Q: The target is the divalent-cation tolerance protein CutA from bacteria, and the binder is a nanobody.
Target sequence: MRDAFWVYVTAENEAEAKLIAKTVVEERLAACANLLGGIQSIYWWEGKVCEGEEVALVLKTSNARKTELIDRIKQLHSYDCPCIVCLPIADGNPGFLSWIAAETS
Starting nanobody: QVQLQESGGGLVQAGGSLRLSCAASGRSISEYDVGWFRQAPGKEREFVATVNHKVGRTVYADFVKGRFTLSRDNAKNMVYLQMNSLKPEDTAVYYCGAYRNFFHSPGEESFQYWGQGTQVTVSS

In silico complex, binder last:
Amino acid sequence: MRDAFWVYVTAENEAEAKLIAKTVVEERLAACANLLGGIQSIYWWEGKVCEGEEVALVLKTSNARKTELIDRIKQLHSYDCPCIVCLPIADGNPGFLSWIAAETS
Amino acid sequence: QVQLQESGGGLVQAGGSLRLSCAASGRSISEYDVGWFRQAPGKEREFVATVNHKVGRTVYADFVKGRFTLSRDNAKNMVYLQMNSLKPEDTAVYYCGAYRNFFHSPGEESFQYWGQGTQVTVSS
């Protein structure tokens, strides 16, 4: 069951997160998207610890679509180097995992 | 390093229009996200508008309500703010700012390069 992936993405704002989510689901690059809402970010930038606000979302996709999904998110994203990280789903409800594969075929 | 210089401010009657310009030098403005901020006397600097260099999406403050339009001309290394239907409340010093939107959303702390500002005064 290493065919499904939990993909974490941070975005500039709600409008961008929604655009990415709708686009990649409509294109069958992800089976679904969860918009998690606003987050506070703490990060290093040019030798300083900085703070800011972003929006987080999660996409669920299959191994077959993972690379194309990453590339598509990069194209839509306002950042030069966006956070797009994939975590393999080790186990879960088999029906839901099968559904992810079916909707991204 | 990019250097920024605003121009185009002045005195205008309520309901009038102005176009602000931000001339960039030292580096191509196409490498940066660019924004406009404003500061009225005794108030904090507030966000007006930004444009993303990569995908070209614009974000406007709610108070703009379609009255202002941000654009840029990469060939001339210029950024513009067209301000229409001006109100006395728009009176402020307007600043052009630039930053690299690498992996973080824009905010005042994210802007690395600022112009000197240009005064806009809207009379009743």
Every structure and every effect on binding discussed here is computed, taken from a structure prediction model and its scoring of the interface, not measured.

Q: Trial 1 is E31R, numbering each chain sequentially. E31 lies in CDR1 and has no steady contact with the target. Could E31R boost the avidity of the binder for the target?

A: No, predicted binding likely stays level, and the parent is unchanged. R31 only grazes the target's D80. The charges are opposite, but the contact is probably too slight to matter.

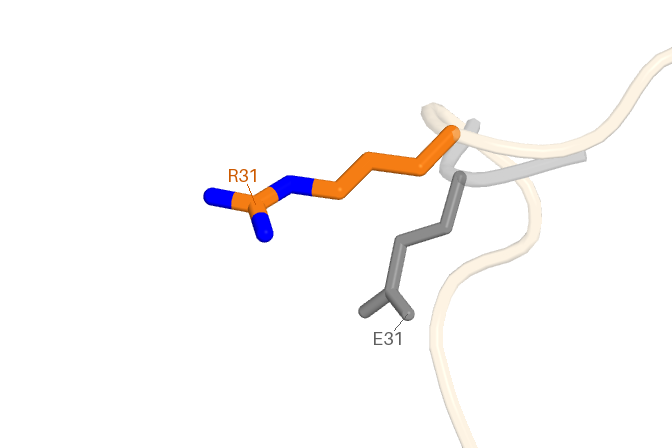
E31R in close-up, with the old side chain gray and the new one orange; no target residue, which would be blue, is close enough to be drawn. Each close-up shows one of several predicted models, with close polar atoms joined by dashes; some don't hold up in repeat predictions, and the text doesn't count them.

Q: Trial 2 is N52D/R57T/F102G/S105P. In CDR2, N52 packs on the target's S78 and H-bonds to its backbone, while R57 forms a salt bridge with E16 and H-bonds to the backbone of L76. In CDR3, F102 packs on the target's W45, D80 and C81 and pairs backbone to backbone with the last two; S105 H-bonds to the backbone of E53, and its own backbone H-bonds to Y79. Is the binding of the binder to the target lower or higher after these mutations?

A: Lower, by a plain margin in the prediction, so the parent stays. The model gives no trustworthy placement for the new residues. Losing the aromatic ring of F102 and the positive charge of R57 may both hurt, but four mutations came together and none can be blamed alone.

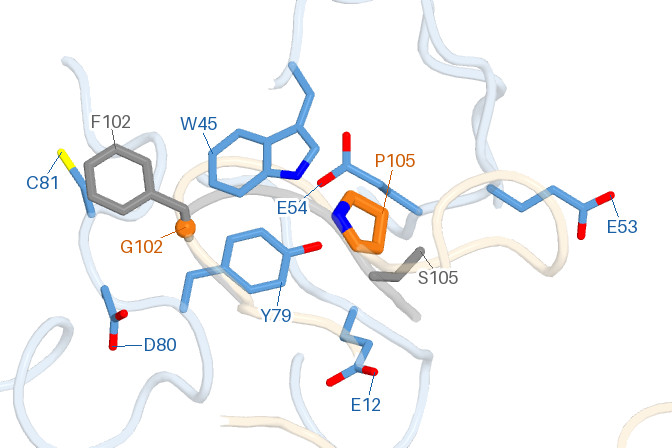
S105P and F102G in close-up, near the target's E12, W45, E53, E54, Y79, D80 and C81.

Q: Trial 3 is V55T/N101R/H104R/G107S. V55, in CDR2, packs on the target's S78. In CDR3, N101 packs on Y79 and pairs backbone to backbone with D80, H104 packs on Y43 and H-bonds to it, and G107 has no steady contact. Is this variant a poorer binder of the target than the parent?

A: Yes, a plainly poorer binder as predicted, and the parent stays. The new contacts can't be read with confidence. H104R trades an aromatic ring beside the target's Y43 for a charged chain, which may cost packing, though the trial doesn't separate the four.

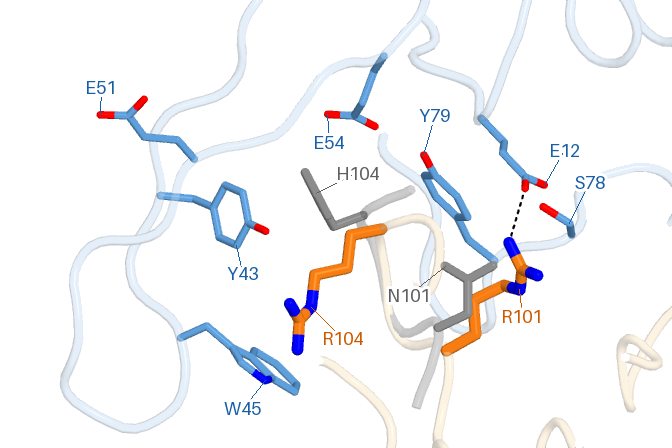
H104R and N101R in close-up, near the target's E12, Y43, W45, E51, E54, S78 and Y79.

Q: Trial 4 is S105A alone. The side chain of S105 H-bonds to the backbone of the target's E53, and its backbone H-bonds to Y79. Would the S105A variant outcompete the parent for the target?

A: Plausibly not; the two are predicted to be evenly matched, and the parent stays. A105 keeps the backbone H-bond to the target's Y79 and packs on E12 and Y79. Nearby, N101 gains an H-bond to E12, F103 packs on C81, H104 swaps its H-bond from Y43 to E54, and P106 leaves E12. The new packing may offset the lost polar contact.

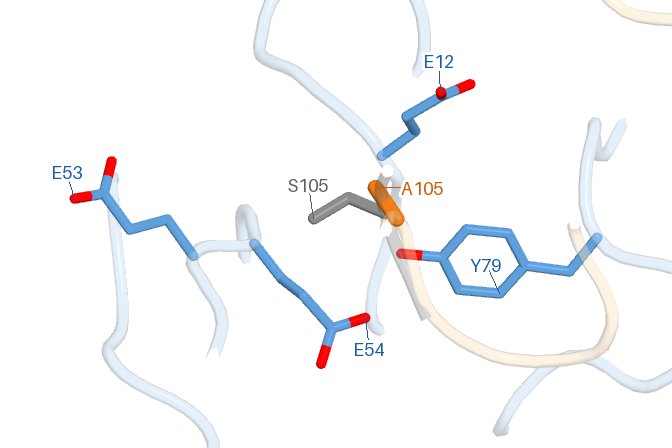
S105A in close-up, near the target's E12, E53, E54 and Y79.

Q: Trial 5 is F103T. F103, in CDR3, packs on the target's Y43 and W45. Is the F103T variant predicted to strengthen or weaken binding to the target?

A: Predicted to strengthen it, by a plain margin, so F103T joins the parent. T103 packs on the target's C81 instead. N101 gains an H-bond to E12 and S105 packs on Y79, but H104 loses its H-bond to Y43, S105 its H-bond to the backbone of E53, and P106 its packing on E12. The mutation stands alone, so the gain is its own, but these mixed contacts don't clearly explain it.

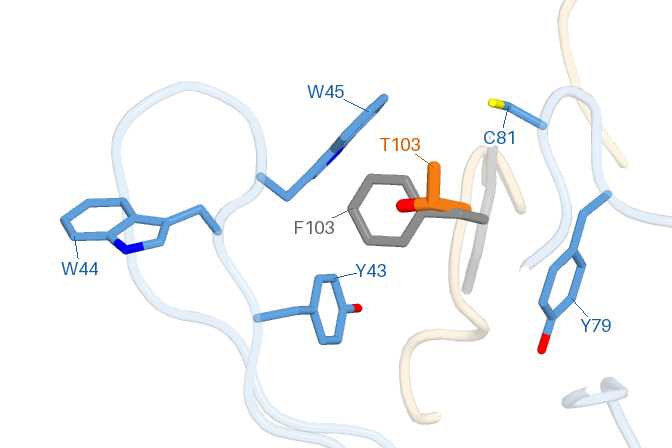
F103T in close-up, near the target's Y43, W44, W45, Y79 and C81.

Q: Trial 6 is N52G/N101A/F102Y. N52 and F102 hold the contacts described in trial 2. N101 now H-bonds to the target's E12, packs on Y79 and pairs with the backbone of D80. Could this combination boost the avidity of the binder for the target?

A: No, it likely reduces binding, and the predicted loss is large. The parent stays. No new contact is reliably placed. N52G and N101A both remove polar side chains that were H-bonded to the target, a likely cost; the share of F102Y can't be told.

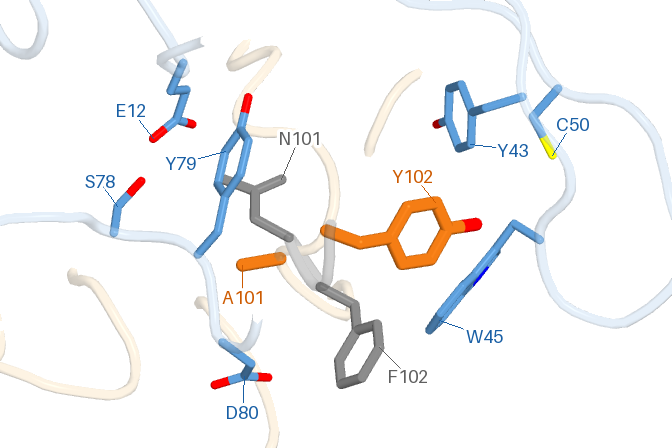
F102Y and N101A in close-up, laid onto the earlier design's pose, near the target's E12, Y43, W45, C50, S78, Y79 and D80.

Q: Trial 7 is V55L/N101K/F102Y/H104N. V55 now only brushes the target's Q75, L76, H77 and S78; N101 and F102 are as before; H104 packs on Y43 and E54. Is the binding of the binder to the target lower or higher after these mutations?

A: Higher, plainly so in the prediction, and all four join the parent. L55 packs on the target's L76 and S78. K101 keeps the contacts of N101 and adds a salt bridge with E12. Y102 repeats the contacts of F102, and N104 adds an H-bond to E54. Elsewhere R100 packs on W45, the backbone of S105 H-bonds to E54, and Y113 H-bonds to E46, while R57 loses the backbone of L76. Placing a positive charge against E12 probably helps, but the trial doesn't isolate it.

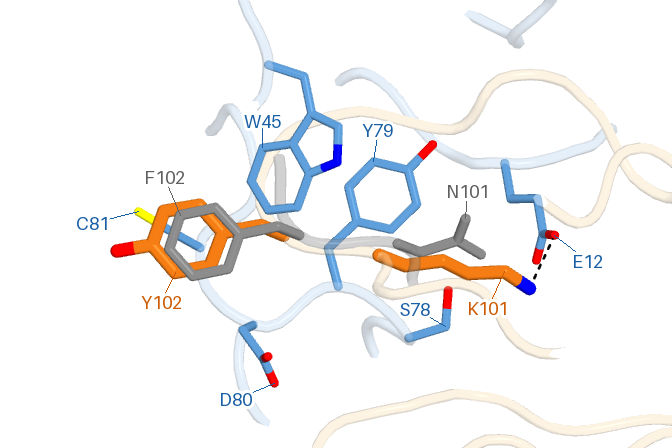
F102Y and N101K in close-up, near the target's E12, W45, S78, Y79, D80 and C81.

Q: Trial 8 is P106T. P106, in CDR3, lightly touches the target's Y43, E51, G52 and E53. Is the P106T variant a poorer binder of the target than the parent?

A: Yes, a plainly poorer binder by prediction, and the parent stays. T106 makes the same light touches, and K54 now packs on the target's H77. However, R100 leaves W45, S105 loses its backbone H-bond to E54, and Y113 loses E46. Those losses fit the result, but the contacts don't show why this mutation brings them about.

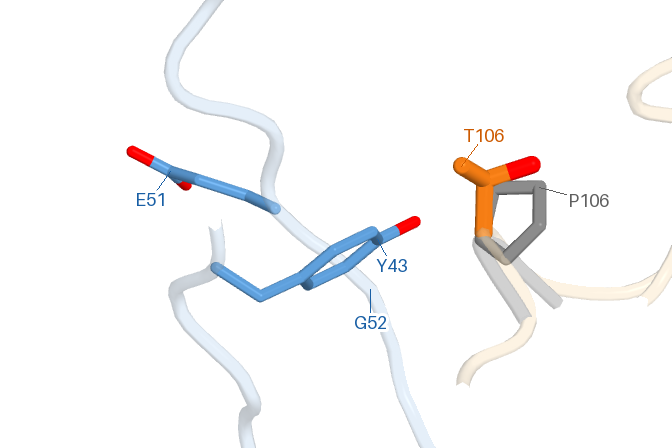
P106T in close-up, near the target's Y43, E51 and G52.

Q: Trial 9 is L55S/K101Y/Y113R. L55 packs on the target's L76 and S78, K101 holds the salt bridge with E12 along with Y79 and D80, and Y113 H-bonds to E46. Would this variant outcompete the parent for the target?

A: No, plausibly it would lose, with a large predicted drop. The parent stays. The new side chains have no dependable placement. K101Y removes the positive charge facing the target's E12, a likely part of the cost.

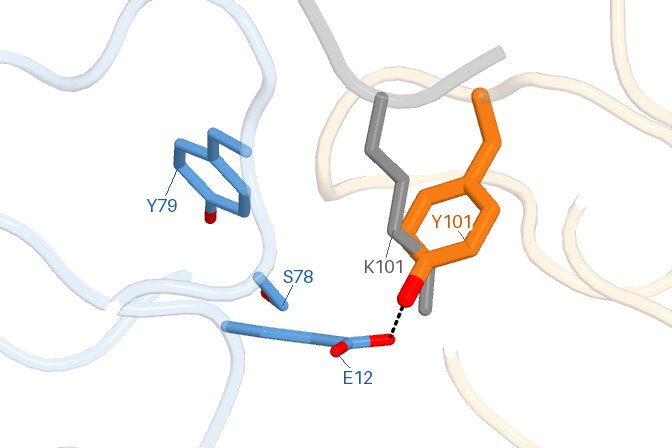
K101Y in close-up, near the target's E12, S78 and Y79.

Q: Trial 10 is N52Q/L55D/Y102L. N52 still holds S78 of the target, L55 packs on L76 and S78, and Y102 packs on W45, D80 and C81. Is this variant predicted to strengthen or weaken binding to the target?

A: Predicted to weaken it, and by a lot, so the parent stays. The new contacts are too uncertain to read. L55D puts a charge where a greasy side chain packed, which probably hurts, though the other two may contribute.

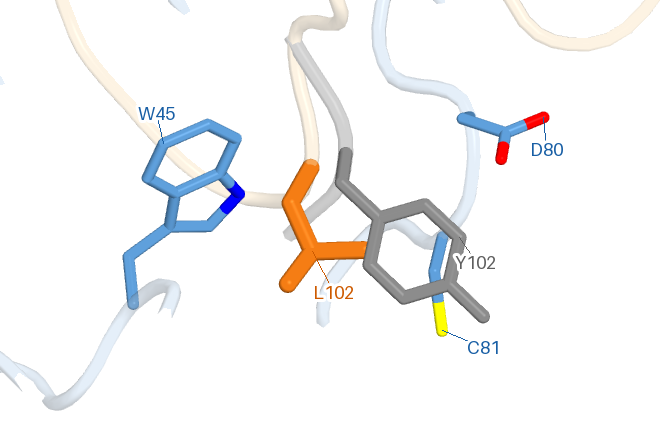
Y102L in close-up, near the target's W45, D80 and C81.

Q: Trial 11 is Y102K/N104I/G107P/E108D, all in CDR3. Y102 is as before, N104 packs on the target's Y43 and E54 and H-bonds to E54, G107 grazes E12 and E53, and E108 packs on N13 and H-bonds to it. Could these mutations boost the avidity of the binder for the target?

A: No, they likely reduce binding, with a large predicted loss, and the parent stays. The model offers no firm placement. N104I gives up the polar group that bonded to the target's E54, one likely cost among four changes.

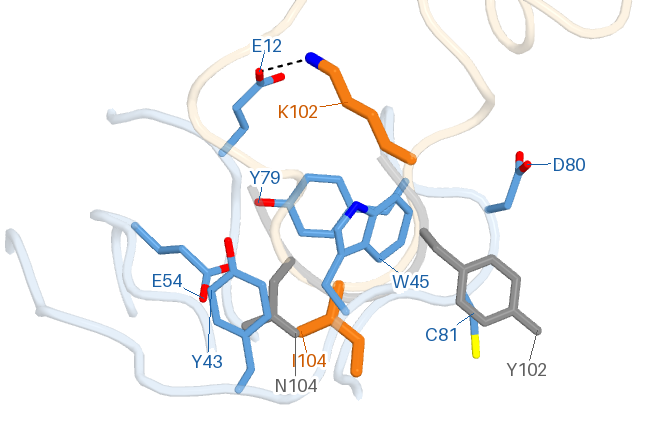
Y102K and N104I in close-up, near the target's E12, Y43, W45, E54, Y79, D80 and C81.

Q: Trial 12 is N52E/K101S/N104K/Y113G. These four residues hold the target's S78, E12 with Y79 and D80, Y43 with E54, and E46, respectively. Is the binding of the binder to the target lower or higher after these mutations?

A: Lower, by a large predicted margin, and the parent stays. The pose shifts. E52 still packs on the target's S78 but sits near E16, a like charge. S101 keeps Y79 and D80 but loses E12. K104 packs on Y43 and forms a salt bridge with E54, and G113 touches nothing steadily. L55 also leaves S78, R100 leaves W45, and S105 loses its backbone H-bond to E54. The charge changes at 52 and 101 probably hurt, and the new salt bridge at 104 doesn't make up for the losses.

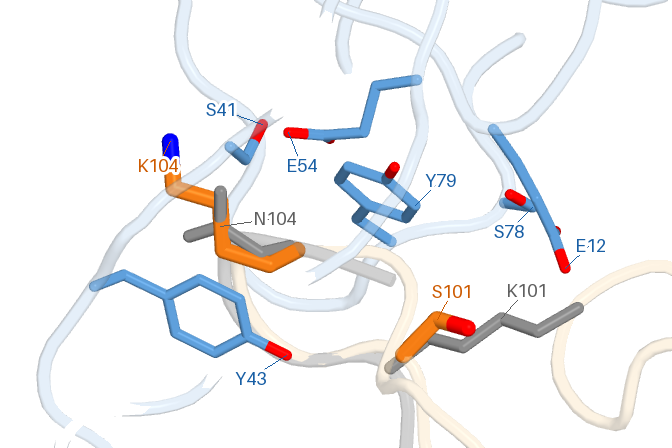
K101S and N104K in close-up, near the target's E12, S41, Y43, E54, S78 and Y79.

Q: Trial 13 is N52L/L55V/R100L/K101M. N52, L55 and K101 are as before, and R100 packs on the target's W45 and forms a salt bridge with D80. Is this variant a poorer binder of the target than the parent?

A: Yes, a far poorer binder as predicted, and the parent stays. No new contact is placed with confidence. R100L and K101M remove two positive charges that faced the target's D80 and E12, which likely accounts for some of the loss.

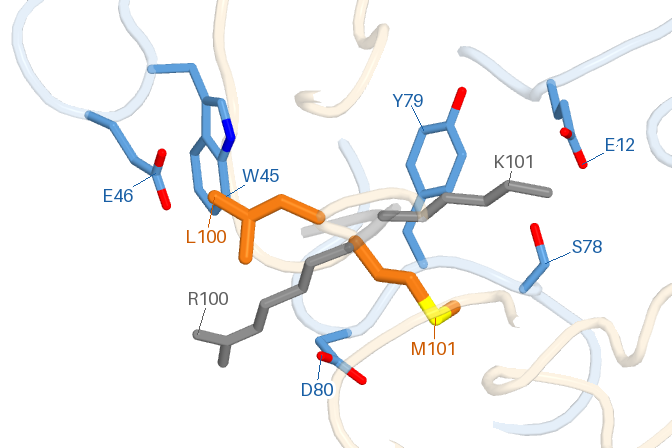
K101M and R100L in close-up, laid onto the earlier design's pose, near the target's E12, W45, E46, S78, Y79 and D80.

Q: Trial 14 is E31R/P106T/E109G. E31 and E109 have no steady contact with the target, and P106 only brushes Y43, E51, G52 and E53. Would this variant outcompete the parent for the target?

A: Yes, plausibly it would, by a plain predicted margin, and all three mutations join the parent. R31 grazes the target's D80, T106 pairs backbone to backbone with E53, and G109 still touches nothing steadily. R27 gains a salt bridge with E46, while N104 stops packing on E54. Shedding two negative charges may suit this acidic surface. P106T alone lowered the prediction in trial 8, so its effect depends on its company.

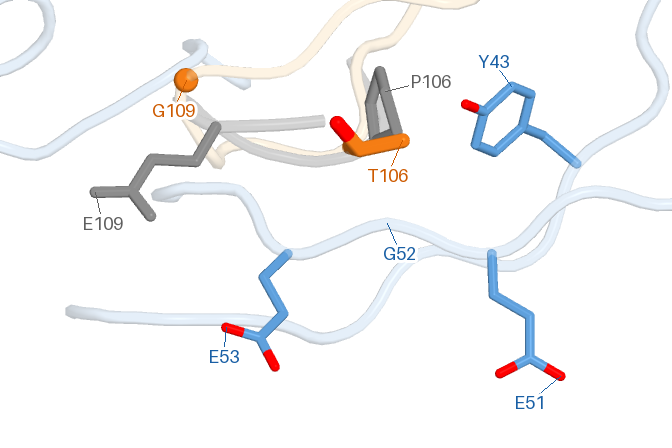
P106T and E109G in close-up, near the target's Y43, E51, G52 and E53.

Q: Trial 15 is L55T/K101R/Y102P/G107S. L55, K101 and Y102 keep their earlier contacts, and G107 now pairs backbone to backbone with the target's E53. Is this variant predicted to strengthen or weaken binding to the target?

A: Predicted to weaken it, by a large margin, so the parent stays. The new contacts can't be trusted. K101R keeps the positive charge, so lost charge isn't the explanation here; losing the aromatic ring of Y102 beside the target's W45 is a likelier one.

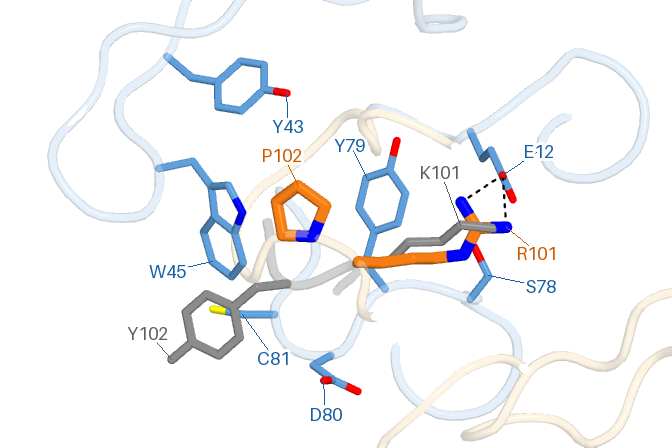
Y102P and K101R in close-up, near the target's E12, Y43, W45, S78, Y79, D80 and C81.

Q: Trial 16 is R31P/K101F/S105N. R31 grazes the target's D80, and K101 holds E12, Y79 and D80. S105 packs on Y79 and H-bonds to it, and its backbone H-bonds to E54 and Y79. Could these mutations boost the avidity of the binder for the target?

A: No, they likely reduce binding, with a large predicted loss, and the parent stays. Again the new residues lack a reliable placement. K101F gives up the charge opposite the target's E12, a probable cost, but the three aren't separated.

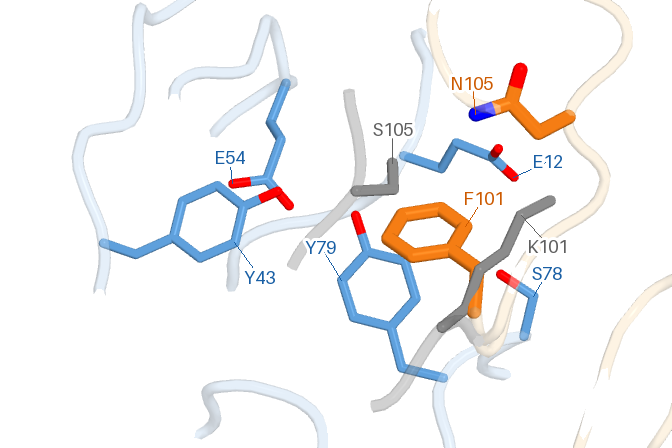
S105N and K101F in close-up, laid onto the earlier design's pose, near the target's E12, Y43, E54, S78 and Y79.

Q: Which design is best overall?

A: The one from trial 14, which carries E31R/V55L/N101K/F102Y/F103T/H104N/P106T/E109G relative to the start. It is predicted to bind far better than the starting design, through a modelled interface of moderate confidence. Whether it really binds is unknown.
Best design: QVQLQESGGGLVQAGGSLRLSCAASGRSISRYDVGWFRQAPGKEREFVATVNHKLGRTVYADFVKGRFTLSRDNAKNMVYLQMNSLKPEDTAVYYCGAYRKYTNSTGEGSFQYWGQGTQVTVSS

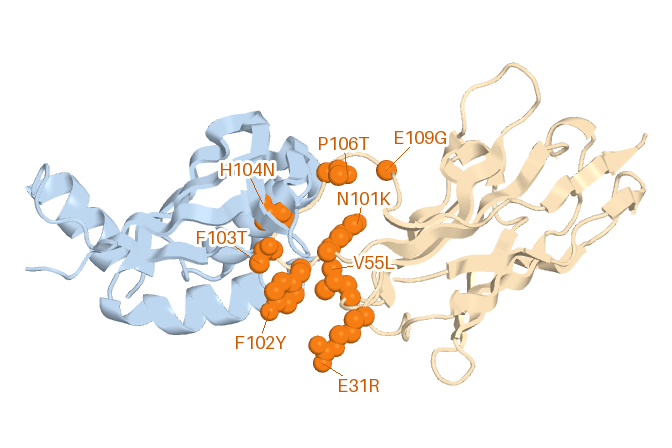
The whole final complex, with the target pale blue, the binder pale orange, and the side chains that differ from the start shown as orange spheres.

Q: What does this target want from a binder?

A: The predictions favor a CDR3 that runs along the target's E12, Y43, W45, E53, E54 and Y79 to C81, with CDR2 resting on L76 to S78.

At 101, they favor K, which pairs with the target's E12. Y, S, M, R and F all came in losing combinations, so R may not be an equal substitute. R100, bound to D80 and W45, also looks worth keeping. At 102, an aromatic residue is the safest choice: G, L, K and P all fell in combinations, and Y appeared in both a losing and a winning one.

In CDR2, N52 is best left alone, since D, G, Q, E and L all accompanied losses. At 55, L is favored over S, D, V or T. None of these was tested singly.

The clearest single result is at 103, where T is predicted to beat F. At 104, N is favored, with an H-bond to E54; R, I and K came in losing sets. S105 tolerates A, but P and N came with losses. At 106, T is favored only alongside E31R and E109G.

What to avoid is extra negative charge facing this acidic surface, and changing several contact residues at once, which often cost the prediction heavily and hid which mutation was responsible.